Interviewer: The target is a PD-(D/E)XK nuclease domain-containing protein from Hyphomicrobiales: MSETGGGRANQSGRSLEKMVEGLLLGHGYGKVSKREIQKHIIAGEPVFTTQYLIGQTIYNLDLKIDFFVYHPSKYPDGLIIECKWQQAGGSVDEKYPYLVANLLKTQKSAIIVLDGGGFRPGAQKWLEDQALKNDKLTVFDLVAFTQWANNGNL

The starting design is a 70-residue minibinder: QDEDEKEFLSYMSKRMMLLIKSYAKEVAKRNPKSAKKVKKFRRKFEKAKNKNEDEMIKFFMSFTRFAREQ

Co-folded model of the target and the binder:
């Protein structure tokens, strides 16, 4: 069983996701099930869902994203939010190139919320460079994401 | 477990305090009447910051709702 190290990393990542969920709720987005989200989009309601099947990876496997967000005027084509937590040691930042490739393949606006403070500098720099190169990709830590949202962007 | 939660709370508490302080400065410029309310949220955060993740998340949701309304 992986009741120790693996559980710790997953729990902190879930906590980051819960913080982002709280931000969405606080900005007036309704949480809906992935099966119901199209109904709410048609109704023009600001909504989000979690663990949403958005399409396929670059390997043609199912691609699930942490958050799919709709706003009738701000994000009429949707917004993807992915959360990555790394505080110390681990393999999270090794997966950034795969994450970026999959997000870019969707051709949707995507935000990566990157926090925990333990990312290798080269990996973080690389990810930030990808965001600079692609208008549809943005990288924030949680504080920056909150500030950006509070400035009217979410 | 308890150590992961303590590390998360410690790290995020520092981050949230910076956020609250930055927001208080912005509010003072745009809407001075709201400065008192931000002080109240700051005090709520001080009480909640080292309790548990659920209380921190509840505070964060309340604060972001308040911030949207300003």
């Amino acid at each position: 069983m992986s009741e120790t190290g693996g559980g710790r990393a997953n729990q902190s990542g879930r906590s980051l996701e819960k913080m982002v969920e709280g931000l969405l709720l606080g900005h007036g987005y309704g949480k809906v099930s992935k099966r119901e989200i199209q109904k709410h989009i048609i109704a023009g309601e600001p909504v989000f869902t979690t663990q949403y099947l958005i399409g396929q990876t670059i390997y043609n496997l199912d691609l699930k994203i942490d958050f799919f967000v709709y706003h009738p005027s701000k994000y009429p084509d949707g917004l993807i939010i992915e959360c990555k937590w790394q505080q110390a040691g681990g393999s999270v930042d090794e997966k950034y190139p795969y994450l970026v490739a999959n997000l870019l393949k969707t051709q949707k606006s995507a935000i990566i919320v990157l926090d925990g403070g333990g990312f290798r500098p080269g990996a973080q720099k690389w990810l930030e460079d990808q965001a600079l190169k692609n208008d549809k990709l943005t990288v924030f830590d949680l504080v920056a994401f909150t500030q950006w949202a509070n400035n009217g962007n979410l | 477990q308890d150590e992961d939660e303590k590390e998360f709370l410690s790290y995020m508490s520092k981050r949230m305090m910076l956020l609250i302080k930055s927001y208080a400065k912005e509010v003072a410029k745009r809407n001075p009447k709201s400065a008192k309310k931000v002080k109240k949220f700051r005090r709520k955060f001080e009480k909640a910051k080292n309790k548990n993740e659920d209380e921190m998340i509840k505070f964060f949701m309340s604060f972001t709702r308040f911030a949207r309304e300003q």

Where do they meet?

Designer: The binder's first helix lies against the target's Trp85, Asp115 to Gly117, and Asp141 to Gln147. Its third helix follows a target helix from Ser15 to His27. Every structure and binding effect here is computed, not measured.

Interviewer: What does T64N do, in the third helix?

Designer: Predicted affinity increases. Threonine rests against the target's Leu23, Gly26 and His27. Asparagine keeps only Leu23 of these but hydrogen-bonds to the target's Asn150, and pairing the two amides plausibly explains the gain. The swap stays.

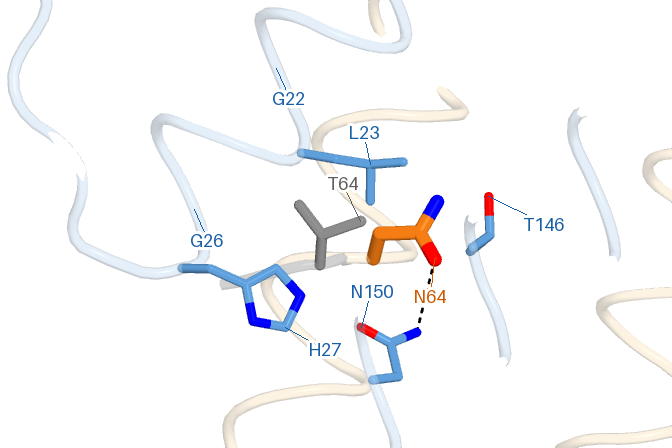
T64N near Leu23 and Asn150, with the old side chain gray, the new one orange and target residues blue. Throughout, dashed lines are the polar contacts of just the one model drawn; the description keeps to bonds found in a majority of the models.

Interviewer: And E7V, F8M, L19M and R68Y together?

Designer: A large predicted loss against the best design so far. Val7 and Tyr68 drop the hydrogen bonds to the target's Gln87 and Gly26. Position 8 keeps the target's Trp85 but loses Ser12 and Ser15, while position 19 loses Gln147. Both helices give up contacts, so no single swap takes the blame.

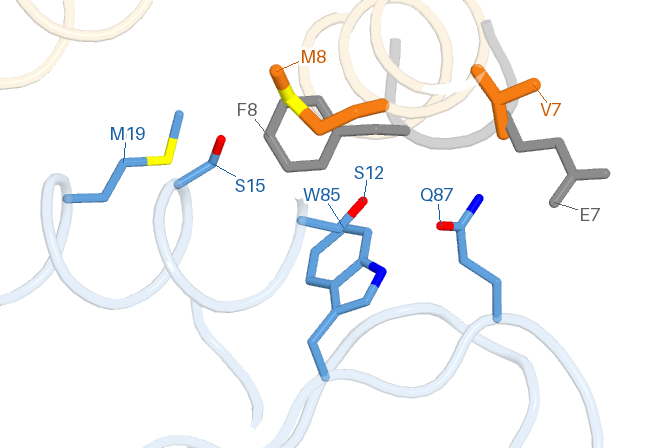
F8M and E7V beside the target's Ser12, Ser15, Trp85 and Gln87.

Interviewer: How about F8I, I57N, N64R and R68L?

Designer: This mutant is far less likely to bind, by the model, and has no reliable placement. It replaces the ring against the target's Trp85, a hydrophobic side chain against Met19, and the hydrogen-bond partners of Asn150 and Gly26. Any of those could matter.

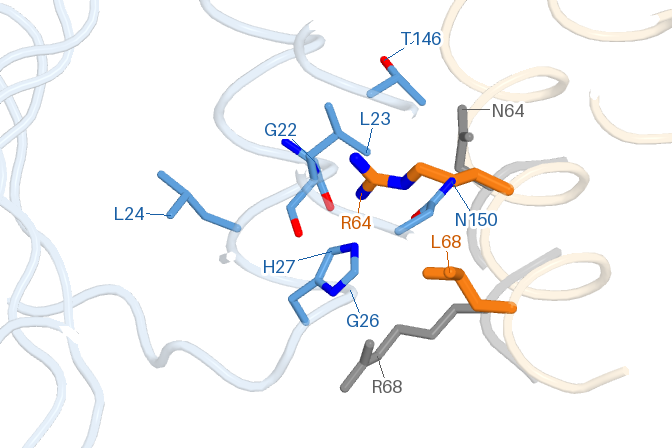
N64R and R68L laid onto the earlier pose, near the target's Gly26, His27 and Asn150.

Interviewer: E53R reverses a charge in the third helix. What follows?

Designer: The predicted effect is positive. Glutamate hydrogen-bonds to the target's Ser12 and Ser15. Arginine keeps the Ser12 bond and lies along Gln11 and Ser12. Packing by the longer side chain may outweigh the losses, which include binder Asp54's salt bridge to target Lys18. This swap is carried forward.

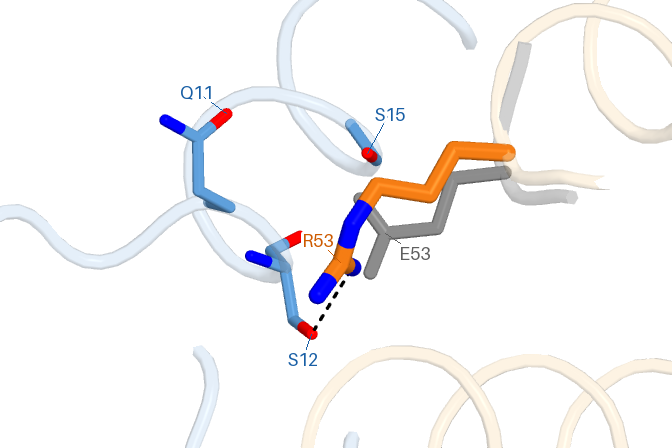
E53R with the target's Gln11, Ser12 and Ser15.

Interviewer: What about R15K, in the first helix?

Designer: Predicted affinity holds about level. Like arginine, lysine forms a salt bridge with the target's Asp141 and touches Val143. An extra bridge to Asp115 brings no evident benefit, so arginine remains.

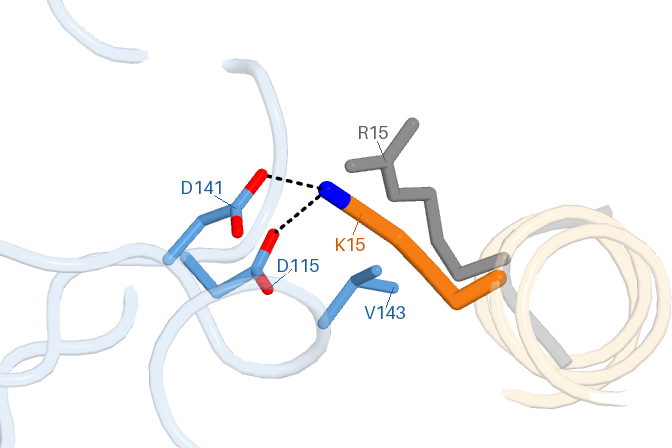
R15K among the target's Asp115, Asp141 and Val143.

Interviewer: And Q1E, at the binder's tip?

Designer: The predicted effect is neutral. Neither side chain has a lasting contact with the target, and Gln1 stays.

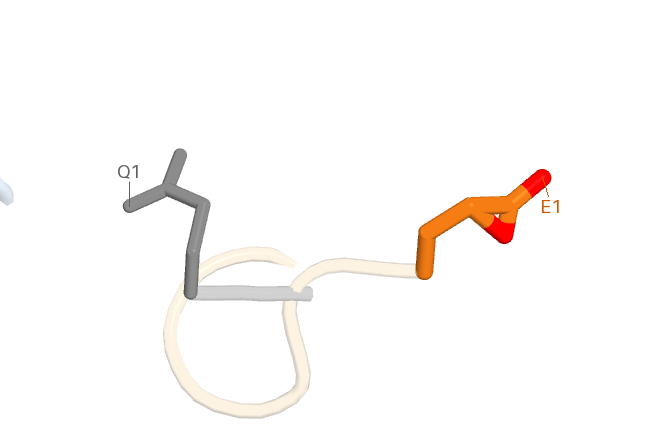
Q1E, with the old binder laid onto the new pose and no target residue nearby.

Interviewer: What happens with R15F?

Designer: Predicted affinity decreases sharply. The ring meets the target's Leu142 and Val143, and the Asp141 salt bridge goes. The binder's Tyr11, Met12 and Ser22 also lose contacts with the target's Gly117, Trp85 and Gln147, respectively, suggesting that a bulky ring unsettles the helix.

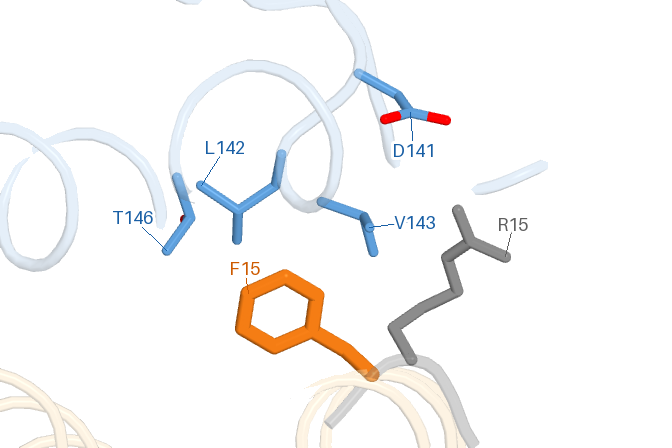
R15F beside the target's Asp141, Leu142 and Val143.

Interviewer: How does D54E fare, in the third helix?

Designer: There is no real predicted change. Aspartate only grazes the target's Lys18, and the longer glutamate finds no steady partner. It isn't kept.

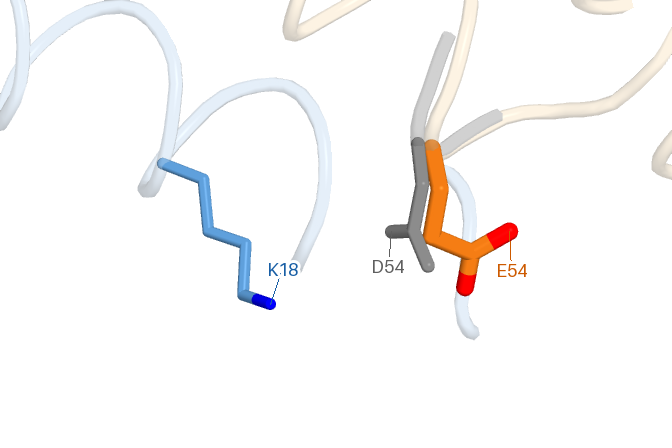
D54E near the target's Lys18.

Interviewer: And D54A?

Designer: It is about as likely to bind, by the model. Alanine makes no steady target contact, so the charge here appears dispensable. The design stays unchanged.

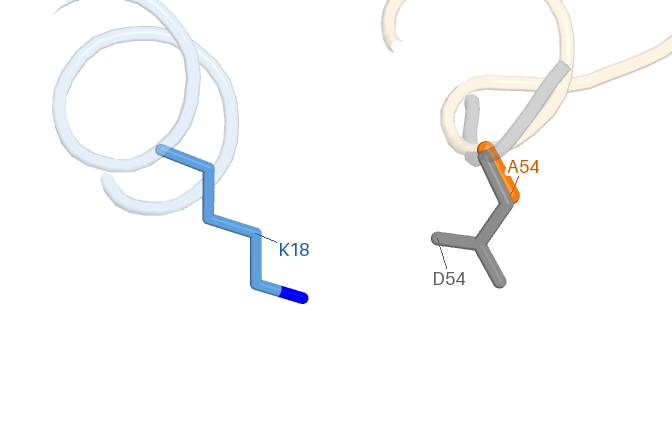
D54A near the target's Lys18.

Interviewer: What does R15Y give?

Designer: A large predicted loss. Tyrosine trades the salt bridge to the target's Asp141 for hydrogen bonds to Thr146 and the backbone of Leu142 and Val143. Yet the binder's Tyr11, Met12 and Ser22 lose the same contacts as with phenylalanine. New bonds apparently cannot make up for the ring's bulk.

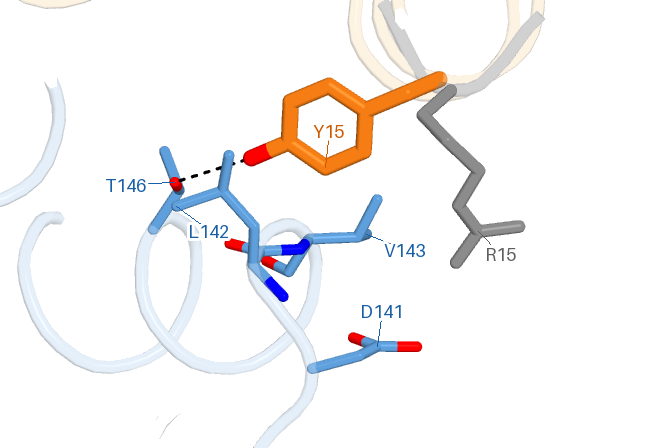
R15Y with the target's Asp141, Leu142, Val143 and Thr146.

Interviewer: What about K40E, in the second helix?

Designer: Predicted affinity is essentially unchanged. Neither residue engages the target, which probably explains why reversing the charge matters so little. Lys40 stays.

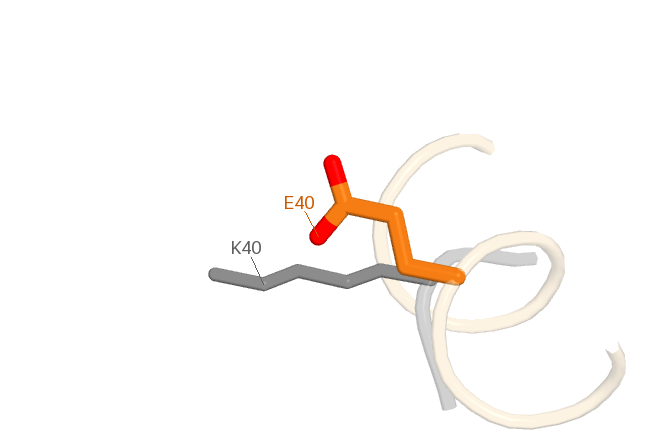
K40E, with no target residue close enough to show.

Interviewer: Suppose Y11L, R53S, D54G and F60Y come together?

Designer: The predicted effect is negative. Leu11 still touches the target's Trp85 and Gly116 but loses Gly117 and the Asp115 hydrogen bond. Ser53 gives up the target's Gln11 and Ser12, and Gly54 has no partner and may loosen its helix. Tyr60 gains a hydrogen bond to the target's Thr146 but leaves hydrophobic Leu23 and Leu142. These costs can't be separated.

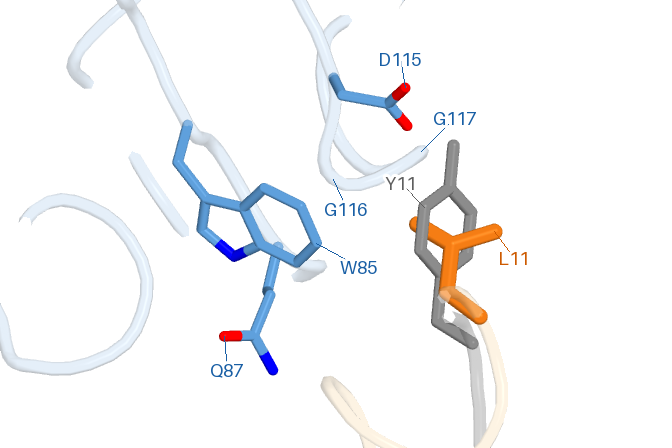
Y11L against the target's Trp85, Asp115, Gly116 and Gly117.

Interviewer: And R15L, L19N, F60I and R68Y?

Designer: Predicted affinity decreases steeply, and no trustworthy pose emerges. Beforehand, binder Leu19 covers the target's Thr146 and Gln147, and binder Phe60 sits among the target's Met19, Leu23 and Leu142. Polar asparagine and smaller isoleucine may fill these spaces poorly, though the two arginines bonded to the target's Asp141 and Gly26 are also gone.

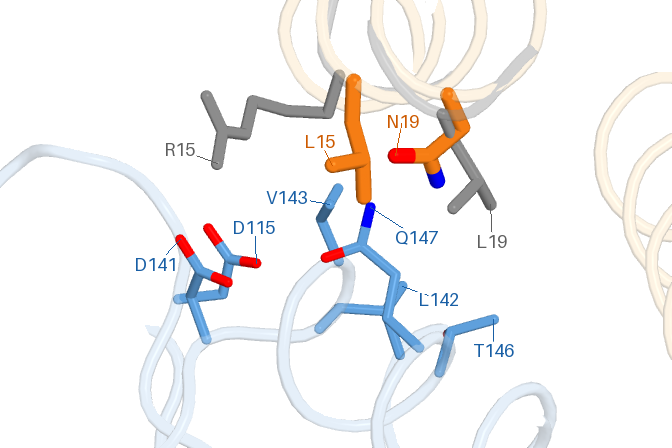
R15L and L19N laid onto the earlier pose, near the target's Asp141, Val143 and Gln147.

Interviewer: What does R68M do alone, late in the third helix?

Designer: Neither a gain nor a loss is predicted. Methionine preserves the packing against the target's Gly26 and His27 without arginine's hydrogen bond to the backbone, so that bond seems to add little. Arg68 is retained.

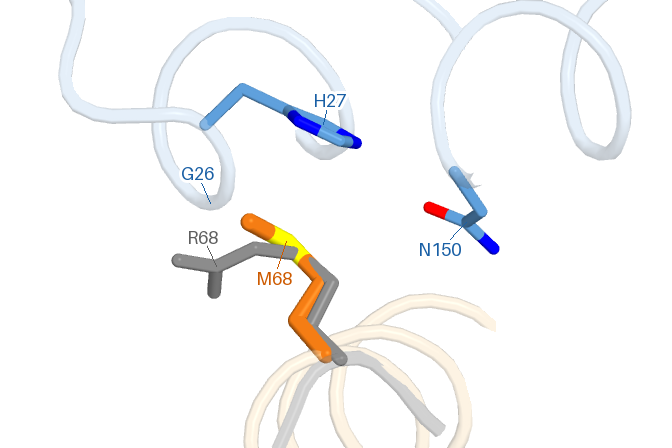
R68M beside the target's Gly26 and His27.

Interviewer: How about E7Y, Y11E, L19V and M56F?

Designer: This mutant is less likely to bind, by the model. Tyr7 gains the target's Trp85 and Gly116, and Phe56 reaches target Met19. But Glu11 only skims the patch that tyrosine covers, and its charge may be unwelcome near target Asp115. The shorter Val19 meets the target's Val143 instead of Thr146 and Gln147. The losses seem to outweigh the added packing.

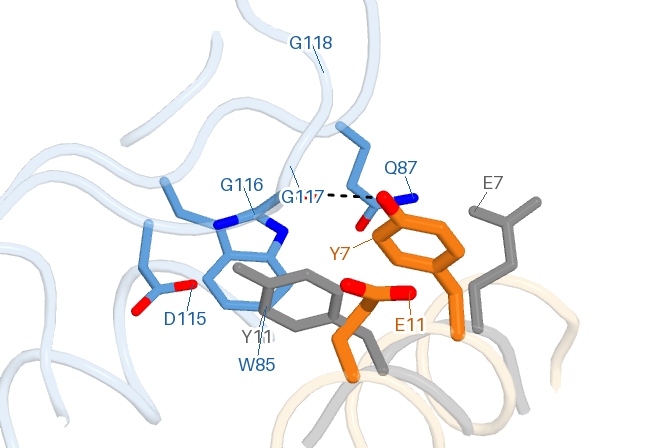
Y11E and E7Y near the target's Trp85, Gln87, Asp115 and Gly116.

Interviewer: And Y11N, R15I, K39R and R53T?

Designer: A predicted gain, and all four are kept. Asn11 stays against the target's Trp85 and hydrogen-bonds to the Gly116 backbone instead of Asp115. Ile15 exchanges the salt bridge to target Asp141 for a hydrophobic seat on Trp85, Leu142 and Val143. Arg39 has no steady contact, and Thr53 leaves the target's Gln11 and Ser12, just brushing Ser15.

The binder's Glu7 and Phe8 also gain hydrogen bonds to the target's Ala88 and Gln87, respectively. Smaller side chains at 11 and 15 may let the first helix settle against that loop, but no swap earns the credit alone.

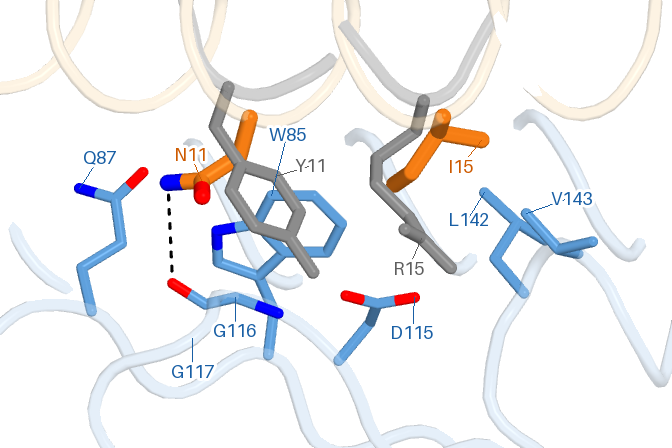
Y11N and R15I with the target's Trp85, Gly116, Leu142 and Val143.

Interviewer: What about D4R, I15F, L18F and L19A, all in the first helix?

Designer: The predicted effect is strongly negative, with no dependable pose. The binder's Ile15, Leu18 and Leu19 all touch target Val143, and two rings plus an alanine could crowd part of that cluster while hollowing out the rest. Arg4 may also repel target Arg8. The result fits the earlier rings at position 15 without isolating a cause.

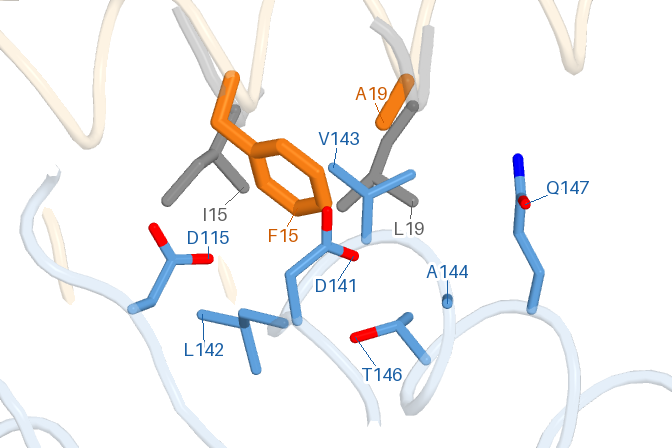
I15F and L19A laid onto the earlier pose, near the target's Leu142, Val143 and Thr146.

Interviewer: How does M56L fare, in the third helix?

Designer: Predicted affinity decreases. Neither residue steadily touches the target, so direct contacts don't explain it. Binder Phe8 loses target Met19 and binder Phe60 loses target Leu142, hinting that Met56 supports those rings. Methionine stays.

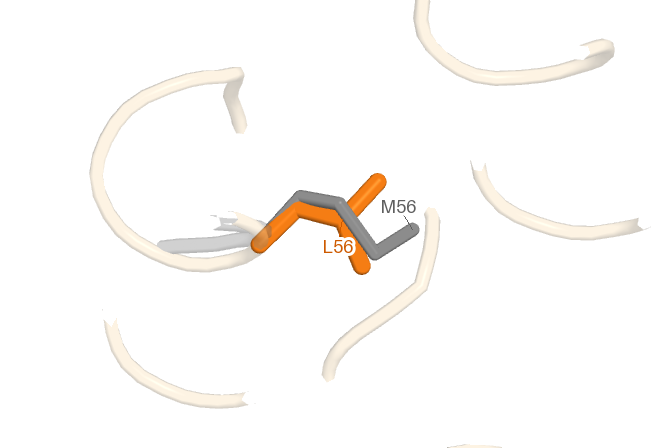
M56L, with no target residue close enough to show.

Interviewer: And D4E?

Designer: Predicted affinity hardly moves. Aspartate only brushes the target, while glutamate hydrogen-bonds to the target's Ser12 and, through its own backbone, Gln87. Competition from water may offset such bonds at the edge of the site. It isn't adopted.

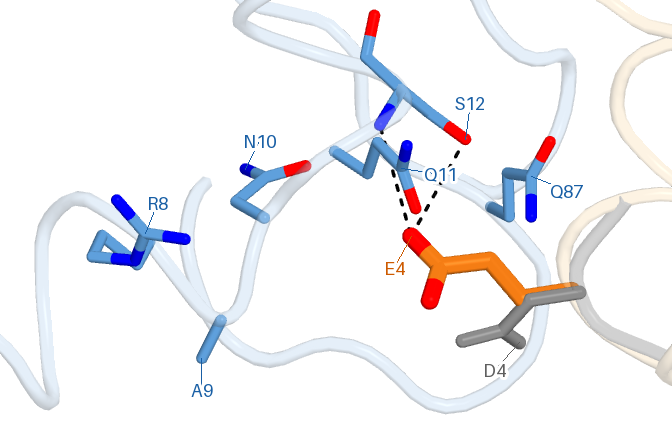
D4E near the target's Arg8, Ser12 and Gln87.

Interviewer: Which design comes out best?

Designer: The one carrying Y11N, R15I, K39R, E53T and T64N relative to the start, with a large predicted gain and a confidently modelled interface: QDEDEKEFLSNMSKIMMLLIKSYAKEVAKRNPKSAKKVRKFRRKFEKAKNKNTDEMIKFFMSFNRFAREQ

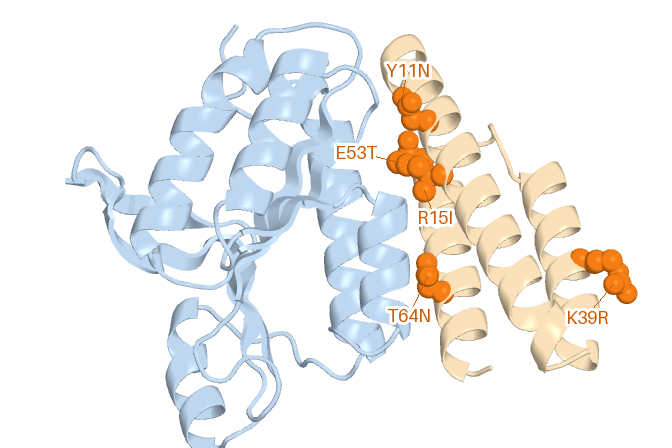
The final complex, with the target pale blue, the binder pale orange and side chains that differ from the start as orange spheres.

Interviewer: So what does this target want from a binder?

Designer: The predictions favor a hydrophobic core shared by two helices. On the first, Phe8, Met12 and Ile15 surround the target's Trp85, while aliphatic Ile15, Leu18 and Leu19 cover its Val143. On the third, Ile57, Phe60 and Met61 gather on the target's Met19, with Met56 perhaps giving indirect support.

Around that core, they favor polar side chains with hydrogen-bond partners: Asn64 with the target's Asn150, Ser22 with its Gln147, and Glu7 and Asn11 with its backbone at Ala88 and Gly116. The case for Asn11 and Ile15 rests on their arriving together with other swaps.

They disfavor aromatic rings at binder position 15, leucine at 56, and combinations that strip packing from 8, 19 or 60. The single swaps at 1, 4, 40, 54 and 68 make little predicted difference, and an extra hydrogen bond or salt bridge is no guarantee of a predicted gain.